# Designing a minibinder for archemetzincin

Target, archemetzincin from a Spirochaetota bacterium: MLWLKSALTDTLNCDVSLRDSISLPSEWYNSARGQYCGVDFLRALEHIPRKDYGPILGVADVNCYACGLNFVFGLADPYTGVALVALPRLRQSFYGLAEDEELFRQRALKEAVHELGHTLGLGHCTDTLCVMHFSNMLNDTDRKSANYCELCKRKIGVK

Starting binder, 78 residues: QKFISEEERERRLALFRRNRRAEVINIDKNAPKNSAAWLEVLKKMKEEDEDEEEVVVEVEEDEDGGGGHTLYIYRRRR

Modelled complex:
């Protein structure tokens, strides 16, 4: 996780801290699907005490679904300022391919920046190279930058 | 506690723009289950379930509803 903290610090130009890990309750697991419900993560994260009401990003290495979808890469709640990234589907090994750590880390960074962008008030962007562009599939994620475009940067005060 | 006004949300965003802080939390099957802080979080979630609160989710779906989505979620309180 130290690599994600460092990458987020650079990309968001902000002070990113790692908090102590929290446990994953078994009741969030849907055994029929073999997945965890991502909404439960957001509900829990909003109750964690915060230093300055800054956004909280949860990172979970379990396969997640939400809201009638087959799976999610991540979720965000802009009203509570919490977000989630689900890691397994960002790995090549999830799809039976040879592991690629650099590709995984870039995908995780892009997803984290995207979900945190929602917590900072951004919607989806039409610029296909902006990290706020909606990703239907990993190819969309792989095409876009990890950075906000200039318009999105101005909206949230990131430089 | 769970529902905040648009004015409060804007105030929180203004605080982020000034303070420039964010937090990352690893959620791990092997983390201690019985910490007092964690038990308090679970208690608050149980109280929310008893309130029967609805969460309104804004999603983008492809036409066949397949997979591979990045969701944008927000809540509406009743």
């Amino acid at each position: 996780m130290l690599w994600l903290k460092s990458a987020l610090t650079d990309t968001l130009n902000c002070d990113v801290s790692l908090r102590d890990s929290i446990s994953l309750p078994s009741e969030w697991y849907n055994s029929a699907r073999g997945q965890y419900c991502g909404v439960d993560f957001l509900r829990a994260l909003e109750h964690i005490p915060r230093k300055d009401y800054g956004p909280i990003l949860g990172v979970a290495d379990v396969n997640c679904y939400a809201c009638g979808l087959n799976f999610v890469f991540g979720l965000a709640d802009p009203y509570t300022g919490v977000a989630l990234v689900a890691l397994p589907r960002l790995r090549q090994s999830f799809y039976g391919l040879a592991e690629d750590e650099e590709l995984f880390r870039q995908r995780a960074l892009k997803e984290a920046v995207h979900e945190l962008g929602h917590t900072l008030g951004l919607g989806h962007c039409t610029d296909t190279l902006c990290v706020m562009h909606f990703s239907n599939m990993l190819n969309d994620t792989d095409r876009k930058s990890a950075n906000y475009c200039e318009l999105c940067k101005r909206k949230i005060g990131v430089k | 506690q769970k529902f905040i006004s648009e004015e409060e949300r804007e105030r929180r965003l203004a605080l982020f723009r000034r303070n420039r802080r964010a937090e990352v939390i690893n959620i791990d099957k092997n983390a201690p289950k019985n910490s007092a802080a964690w038990l308090e979080v679970l208690k608050k979630m149980k109280e929310e379930d008893e309130d029967e609160e609805e969460v309104v989710v804004e999603v983008e779906e492809d036409e066949d509803g397949g997979g591979g989505h990045t969701l944008y979620i927000y809540r509406r309180r009743r």

At the site, the binder's first strand pairs with two target strands, around Ser17 and Leu57. Its first helix lies against target Cys14 and Leu120, its second covers target Trp28, Arg43 and His47, and its third strand meets target Ala76.

All structures and outcomes here are computed, not measured, and may be mistaken. Each step makes substitutions in the baseline, the best binder so far.

## 1. Position 72

With methionine in place of Tyr72, how would the binder fare?

Prediction: Likely on par with the baseline.

Both third-strand side chains only graze the target, tyrosine at Ala76 and Pro78, methionine at Ala76 and His118. There seems little to lose, and tyrosine stays.

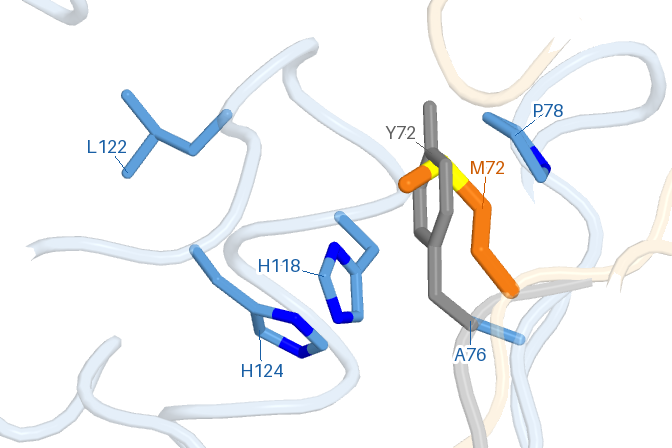
Methionine (orange) in place of Tyr72 (gray), with target Ala76, Pro78 and His118 (blue). Dashes in these pictures mark polar contacts in a single prediction; the discussion ignores those that don't recur across predictions.

## 2. Position 45

How does lysine in place of Met45 compare for affinity?

Prediction: It closely matches the baseline.

Lysine's long stem preserves the second helix's packing on target Trp28, Arg43 and Ala44. It adds a salt bridge to target Asp40, but hydrogen bonds to target Arg43 and from binder Trp38 disappear, perhaps offsetting that. Methionine stays.

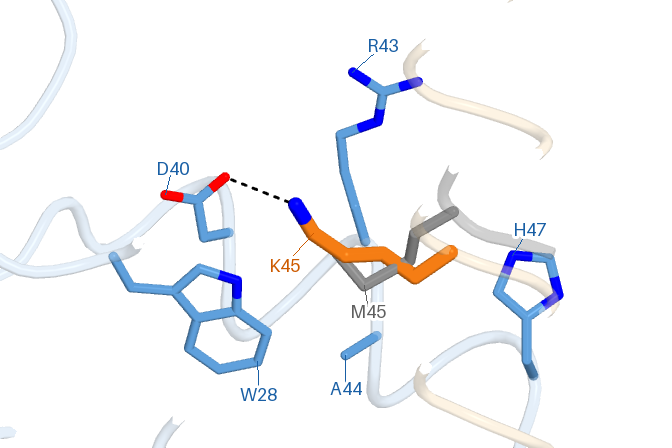
Lysine in place of Met45, with target Trp28, Asp40 and Arg43.

## 3. Position 71

Is isoleucine in place of Leu71 a neutral change?

Prediction: No, it is beneficial.

Leucine only brushes target Glu115 and His118. Isoleucine rests on target Leu75 and forms a backbone hydrogen bond with Ala76. Side chains that branch near the backbone favor strands, which may help seat the third strand. This becomes the baseline.

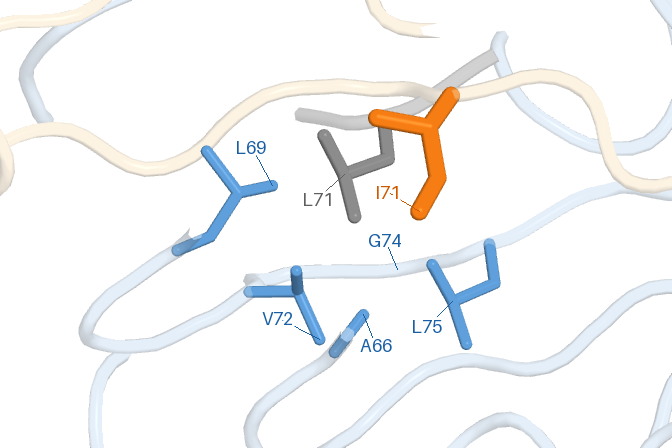
Isoleucine in place of Leu71, with target Val72, Gly74 and Leu75.

## 4. Position 27

How would the binder do with phenylalanine in place of Ile27?

Prediction: Probably about as well as the baseline.

Just past the first strand, the ring keeps target Ile22 and Phe41, gives up Leu24, and reaches Trp28, Leu45 and Gly58. This greasy patch apparently accepts either residue. Isoleucine remains.

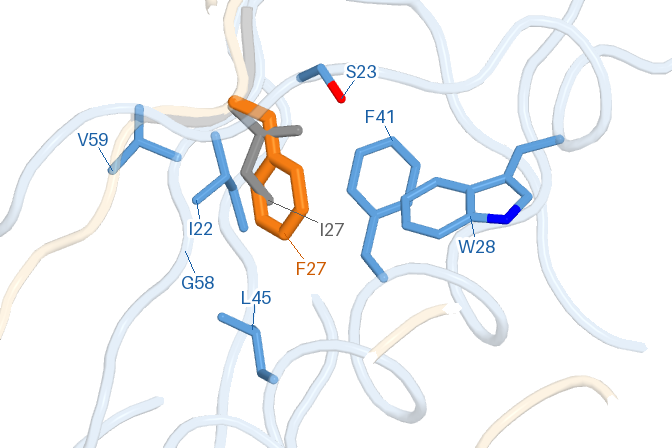
Phenylalanine in place of Ile27, with target Ile22, Trp28 and Phe41.

## 5. Position 24

What does proline in place of Val24 do to affinity?

Prediction: It falls far short of the baseline.

Valine, midway along the first strand, makes backbone hydrogen bonds with target Ser17 and Arg19 and touches Leu18. The variant has no reliable modelled pose. Proline lacks a backbone NH and probably breaks the pairing, so valine stays.

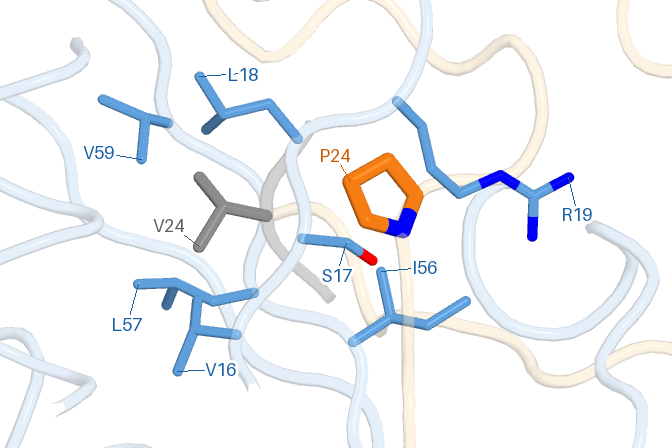
Proline in place of Val24, laid onto the earlier pose, with target Ser17, Leu18 and Arg19.

## 6. Position 72

Is arginine in place of Tyr72 neutral for binding?

Prediction: No, it helps.

Tyrosine now leans on target Pro78, whereas arginine lies against Tyr79. Its flat, charged tip can suit an aromatic ring, an interaction methionine could not offer in the same way. Arginine joins the baseline.

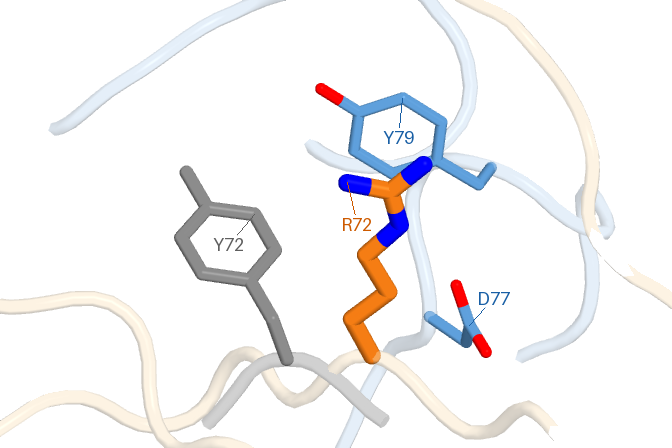
Arginine in place of Tyr72, with target Asp77 and Tyr79.

## 7. Positions 16, 20, 48 and 69

How would the binder fare with tryptophan in place of Phe16, glutamate in place of Arg20, histidine in place of Glu48 and arginine in place of His69?

Prediction: Likely far worse than the baseline.

Position 20 loses hydrogen bonds to the target backbone at Leu12, Asn13 and Gly157. Position 48 loses its salt bridge to target Arg43, and position 69 trades backbone pairing with target Ala76 for a bond to Ser135. Tryptophan adds contact with target Val158. No single substitution can be blamed, and none is kept.

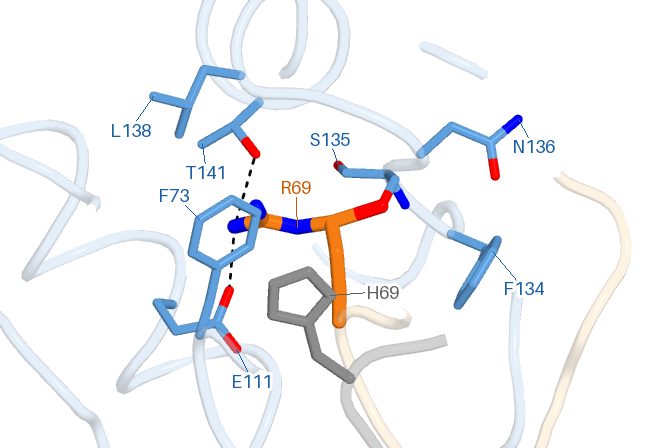
Arginine in place of His69, with target Phe134, Ser135 and Asn136.

## 8. Position 65

How does aspartate in place of Gly65 compare?

Prediction: It roughly equals the baseline.

This loop glycine has no lasting contact, while aspartate hydrogen-bonds to target Asn70 and touches Phe71. The contacts do not explain why this brings no gain. Glycine stays.

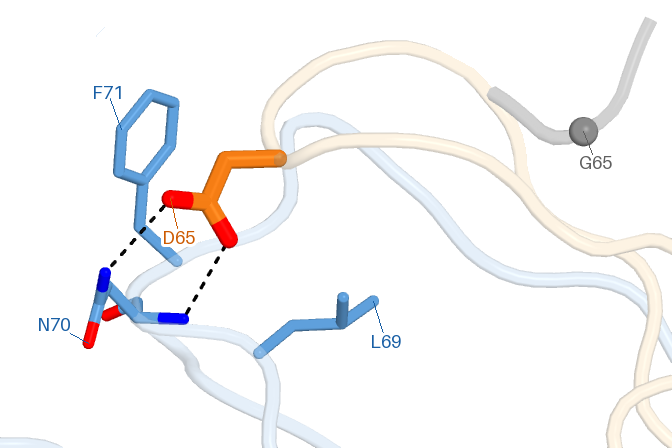
Aspartate in place of Gly65, with target Asn70 and Phe71.

## 9. Position 22

Is glutamine in place of Ala22 a neutral change?

Prediction: No, it is detrimental.

First-strand pairing with target Asp15 and Ser17 survives, but the side chain now extends beyond target Pro55 to Cys14 and Leu116. A larger, polar group may fit poorly in this hydrophobic corner. Alanine remains.

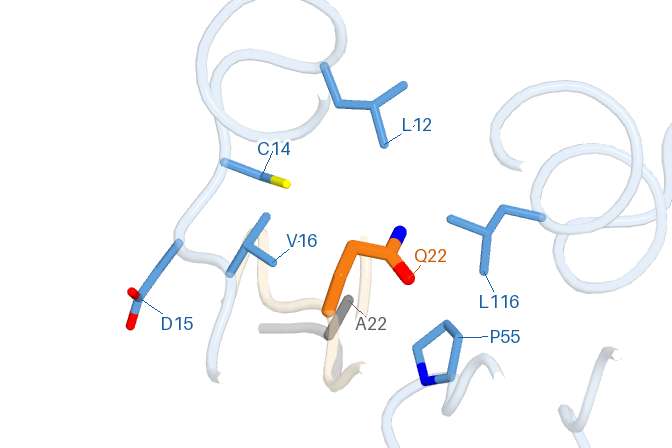
Glutamine in place of Ala22, with target Cys14, Pro55 and Leu116.

## 10. Positions 26, 38, 55 and 64

How would the binder do with valine in place of Asn26, tyrosine in place of Trp38, glutamate in place of Val55 and glutamate in place of Asp64?

Prediction: Likely better than the baseline.

Val26 adds contact with target Met1. Tyr38 lies along target Ile22 to Pro25, giving up tryptophan's reach to Trp28, Ala44 and Ile48. On the second strand, Glu55 forms a salt bridge with target Arg43, which valine hardly reached. Glu64 hydrogen-bonds to target Asn70, where aspartate had no stable partner. The credit cannot be divided, and all four enter the baseline.

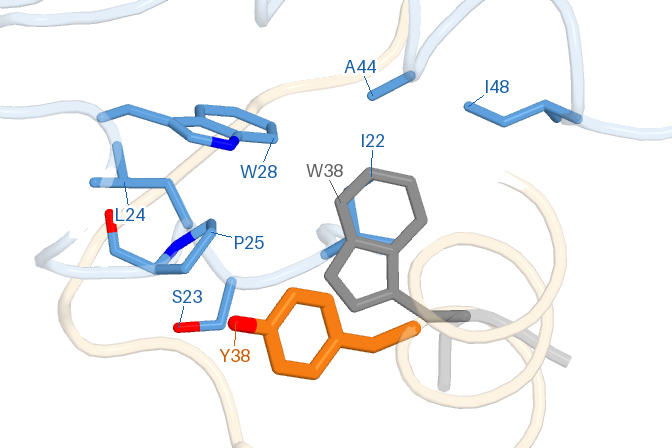
Tyrosine in place of Trp38, with target Ile22, Ser23, Leu24 and Pro25.

## 11. Position 16

What does tryptophan in place of Phe16 do to affinity on its own?

Prediction: It falls short of the baseline.

Both rings sit on the first helix against target Cys14, Pro55 and Leu120, so the extra bulk finds no new partner. Binder Lys2 also loses its salt bridge to target Glu46. Crowding is possible, though the contacts do not establish it. Phenylalanine stays.

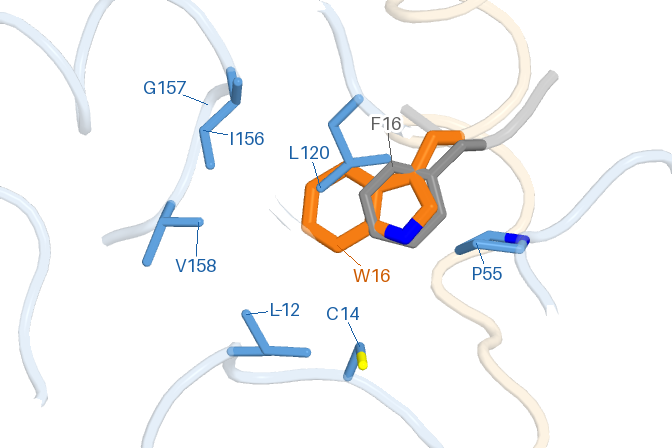
Tryptophan in place of Phe16, with target Cys14, Pro55 and Leu120.

## 12. Positions 6, 20, 25 and 28

Is it neutral to put glutamine in place of Glu6, lysine in place of Arg20, arginine in place of Ile25 and glutamate in place of Asp28?

Prediction: No, it is highly detrimental.

Gln6 lets go of target Tyr79. Lys20 keeps its charge but loses arginine's three-way hold on the target backbone. Arg25 gives up packing on target Ile22 and Ile56 and brings positive charge beside Arg19. These changes plausibly outweigh Glu28's new hydrogen bond to target Ser21. The baseline stands.

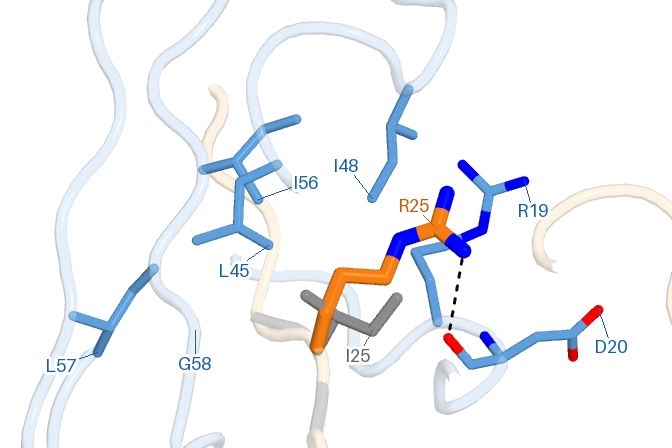
Arginine in place of Ile25, with target Arg19, Ile48 and Ile56.

## 13. Positions 6, 23, 64 and 71

How would the binder fare with glutamine in place of Glu6, arginine in place of Glu23, lysine in place of Glu64 and threonine in place of Ile71?

Prediction: Likely much worse than the baseline.

Gln6 again releases target Tyr79. The charge reversals remove position 23's salt bridge to target Arg19 and position 64's bonds to target Asn70. Smaller, polar Thr71 leaves the target's hydrophobic Val39, Leu42 and Leu75. Any of these could contribute, and none is kept.

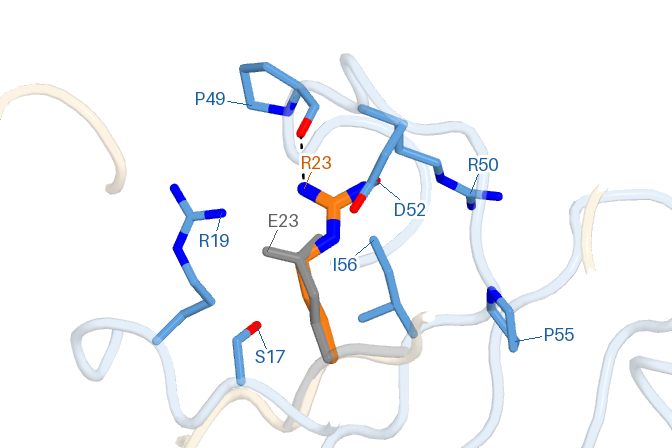
Arginine in place of Glu23, with target Arg19, Pro49 and Pro55.

## 14. Position 49

How does phenylalanine in place of Asp49 compare for affinity?

Prediction: It trails the baseline.

Aspartate, on the second helix, forms a salt bridge with target Arg43. Phenylalanine finds no steady partner, and binder Glu48 loses its own bridge to that arginine. The lost charge pairing probably matters, and aspartate stays.

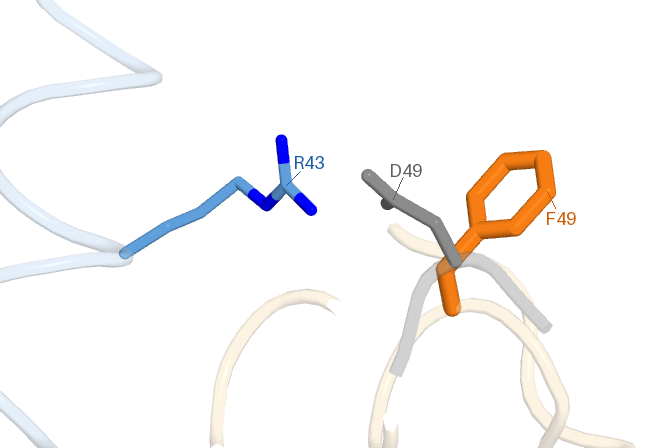
Phenylalanine in place of Asp49, with target Arg43.

## 15. Positions 12, 28, 45 and 72

Is it neutral to put tyrosine in place of Arg12, alanine in place of Asp28, leucine in place of Met45 and tyrosine in place of Arg72?

Prediction: No, it is very harmful.

Tyr12 loses target Tyr53, Leu45 trades target Trp28 for His47, and Tyr72 leaves target Tyr79 for Pro78 and His118. Ala28 adds a backbone bond to target Leu24. Undoing step 6 may contribute, but the binder also shifts its pose, obscuring the cause. The baseline is unchanged.

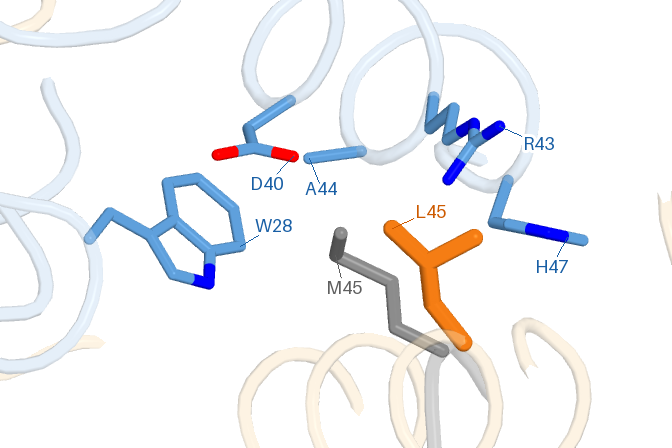
Leucine in place of Met45, with target Trp28, Arg43 and His47.

## 16. Position 49

How would the binder do with asparagine in place of Asp49?

Prediction: Likely worse than the baseline.

Asparagine has nearly the same shape and still hydrogen-bonds to target Arg43, but cannot form a salt bridge. Together with step 14, this suggests that the negative charge itself counts. Aspartate stays.

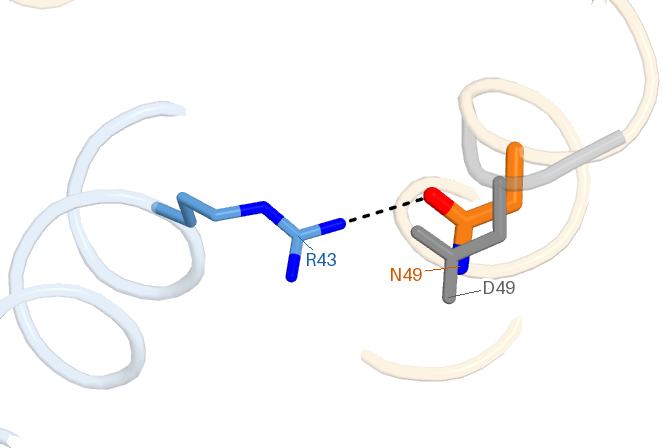
Asparagine in place of Asp49, with target Arg43.

## What this target wants

The best design comes from step 10 and is predicted to bind far better than the start. It carries Val26, Tyr38, Glu55, Glu64, Ile71 and Arg72.

Final binder: QKFISEEERERRLALFRRNRRAEVIVIDKNAPKNSAAYLEVLKKMKEEDEDEEEEVVEVEEDEEGGGGHTIRIYRRRR

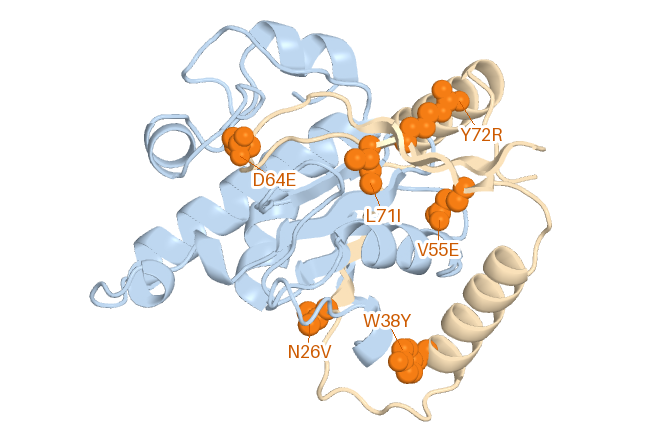
The final complex, with the target pale blue, the binder pale orange and substituted side chains as orange spheres.

The predictions favor unbroken backbone pairing along binder positions 22 to 26, with a small residue at 22 and no proline at 24. They favor phenylalanine over tryptophan at 16, isoleucine at 71 against target Leu75, and arginine at 72 against target Tyr79. Target Arg43 appears to want acidic partners, most clearly binder Asp49, supported by Glu48 and Glu55.

The case for keeping binder Glu6, Arg20, Glu23, Ile25 and Glu64 is less certain, resting on contacts and grouped substitutions. Even so, the predictions argue for caution with positive charge near target Arg19. Binder positions 27, 45 and 65 tolerate the single substitutions tried, but their extra contacts bring no predicted gain.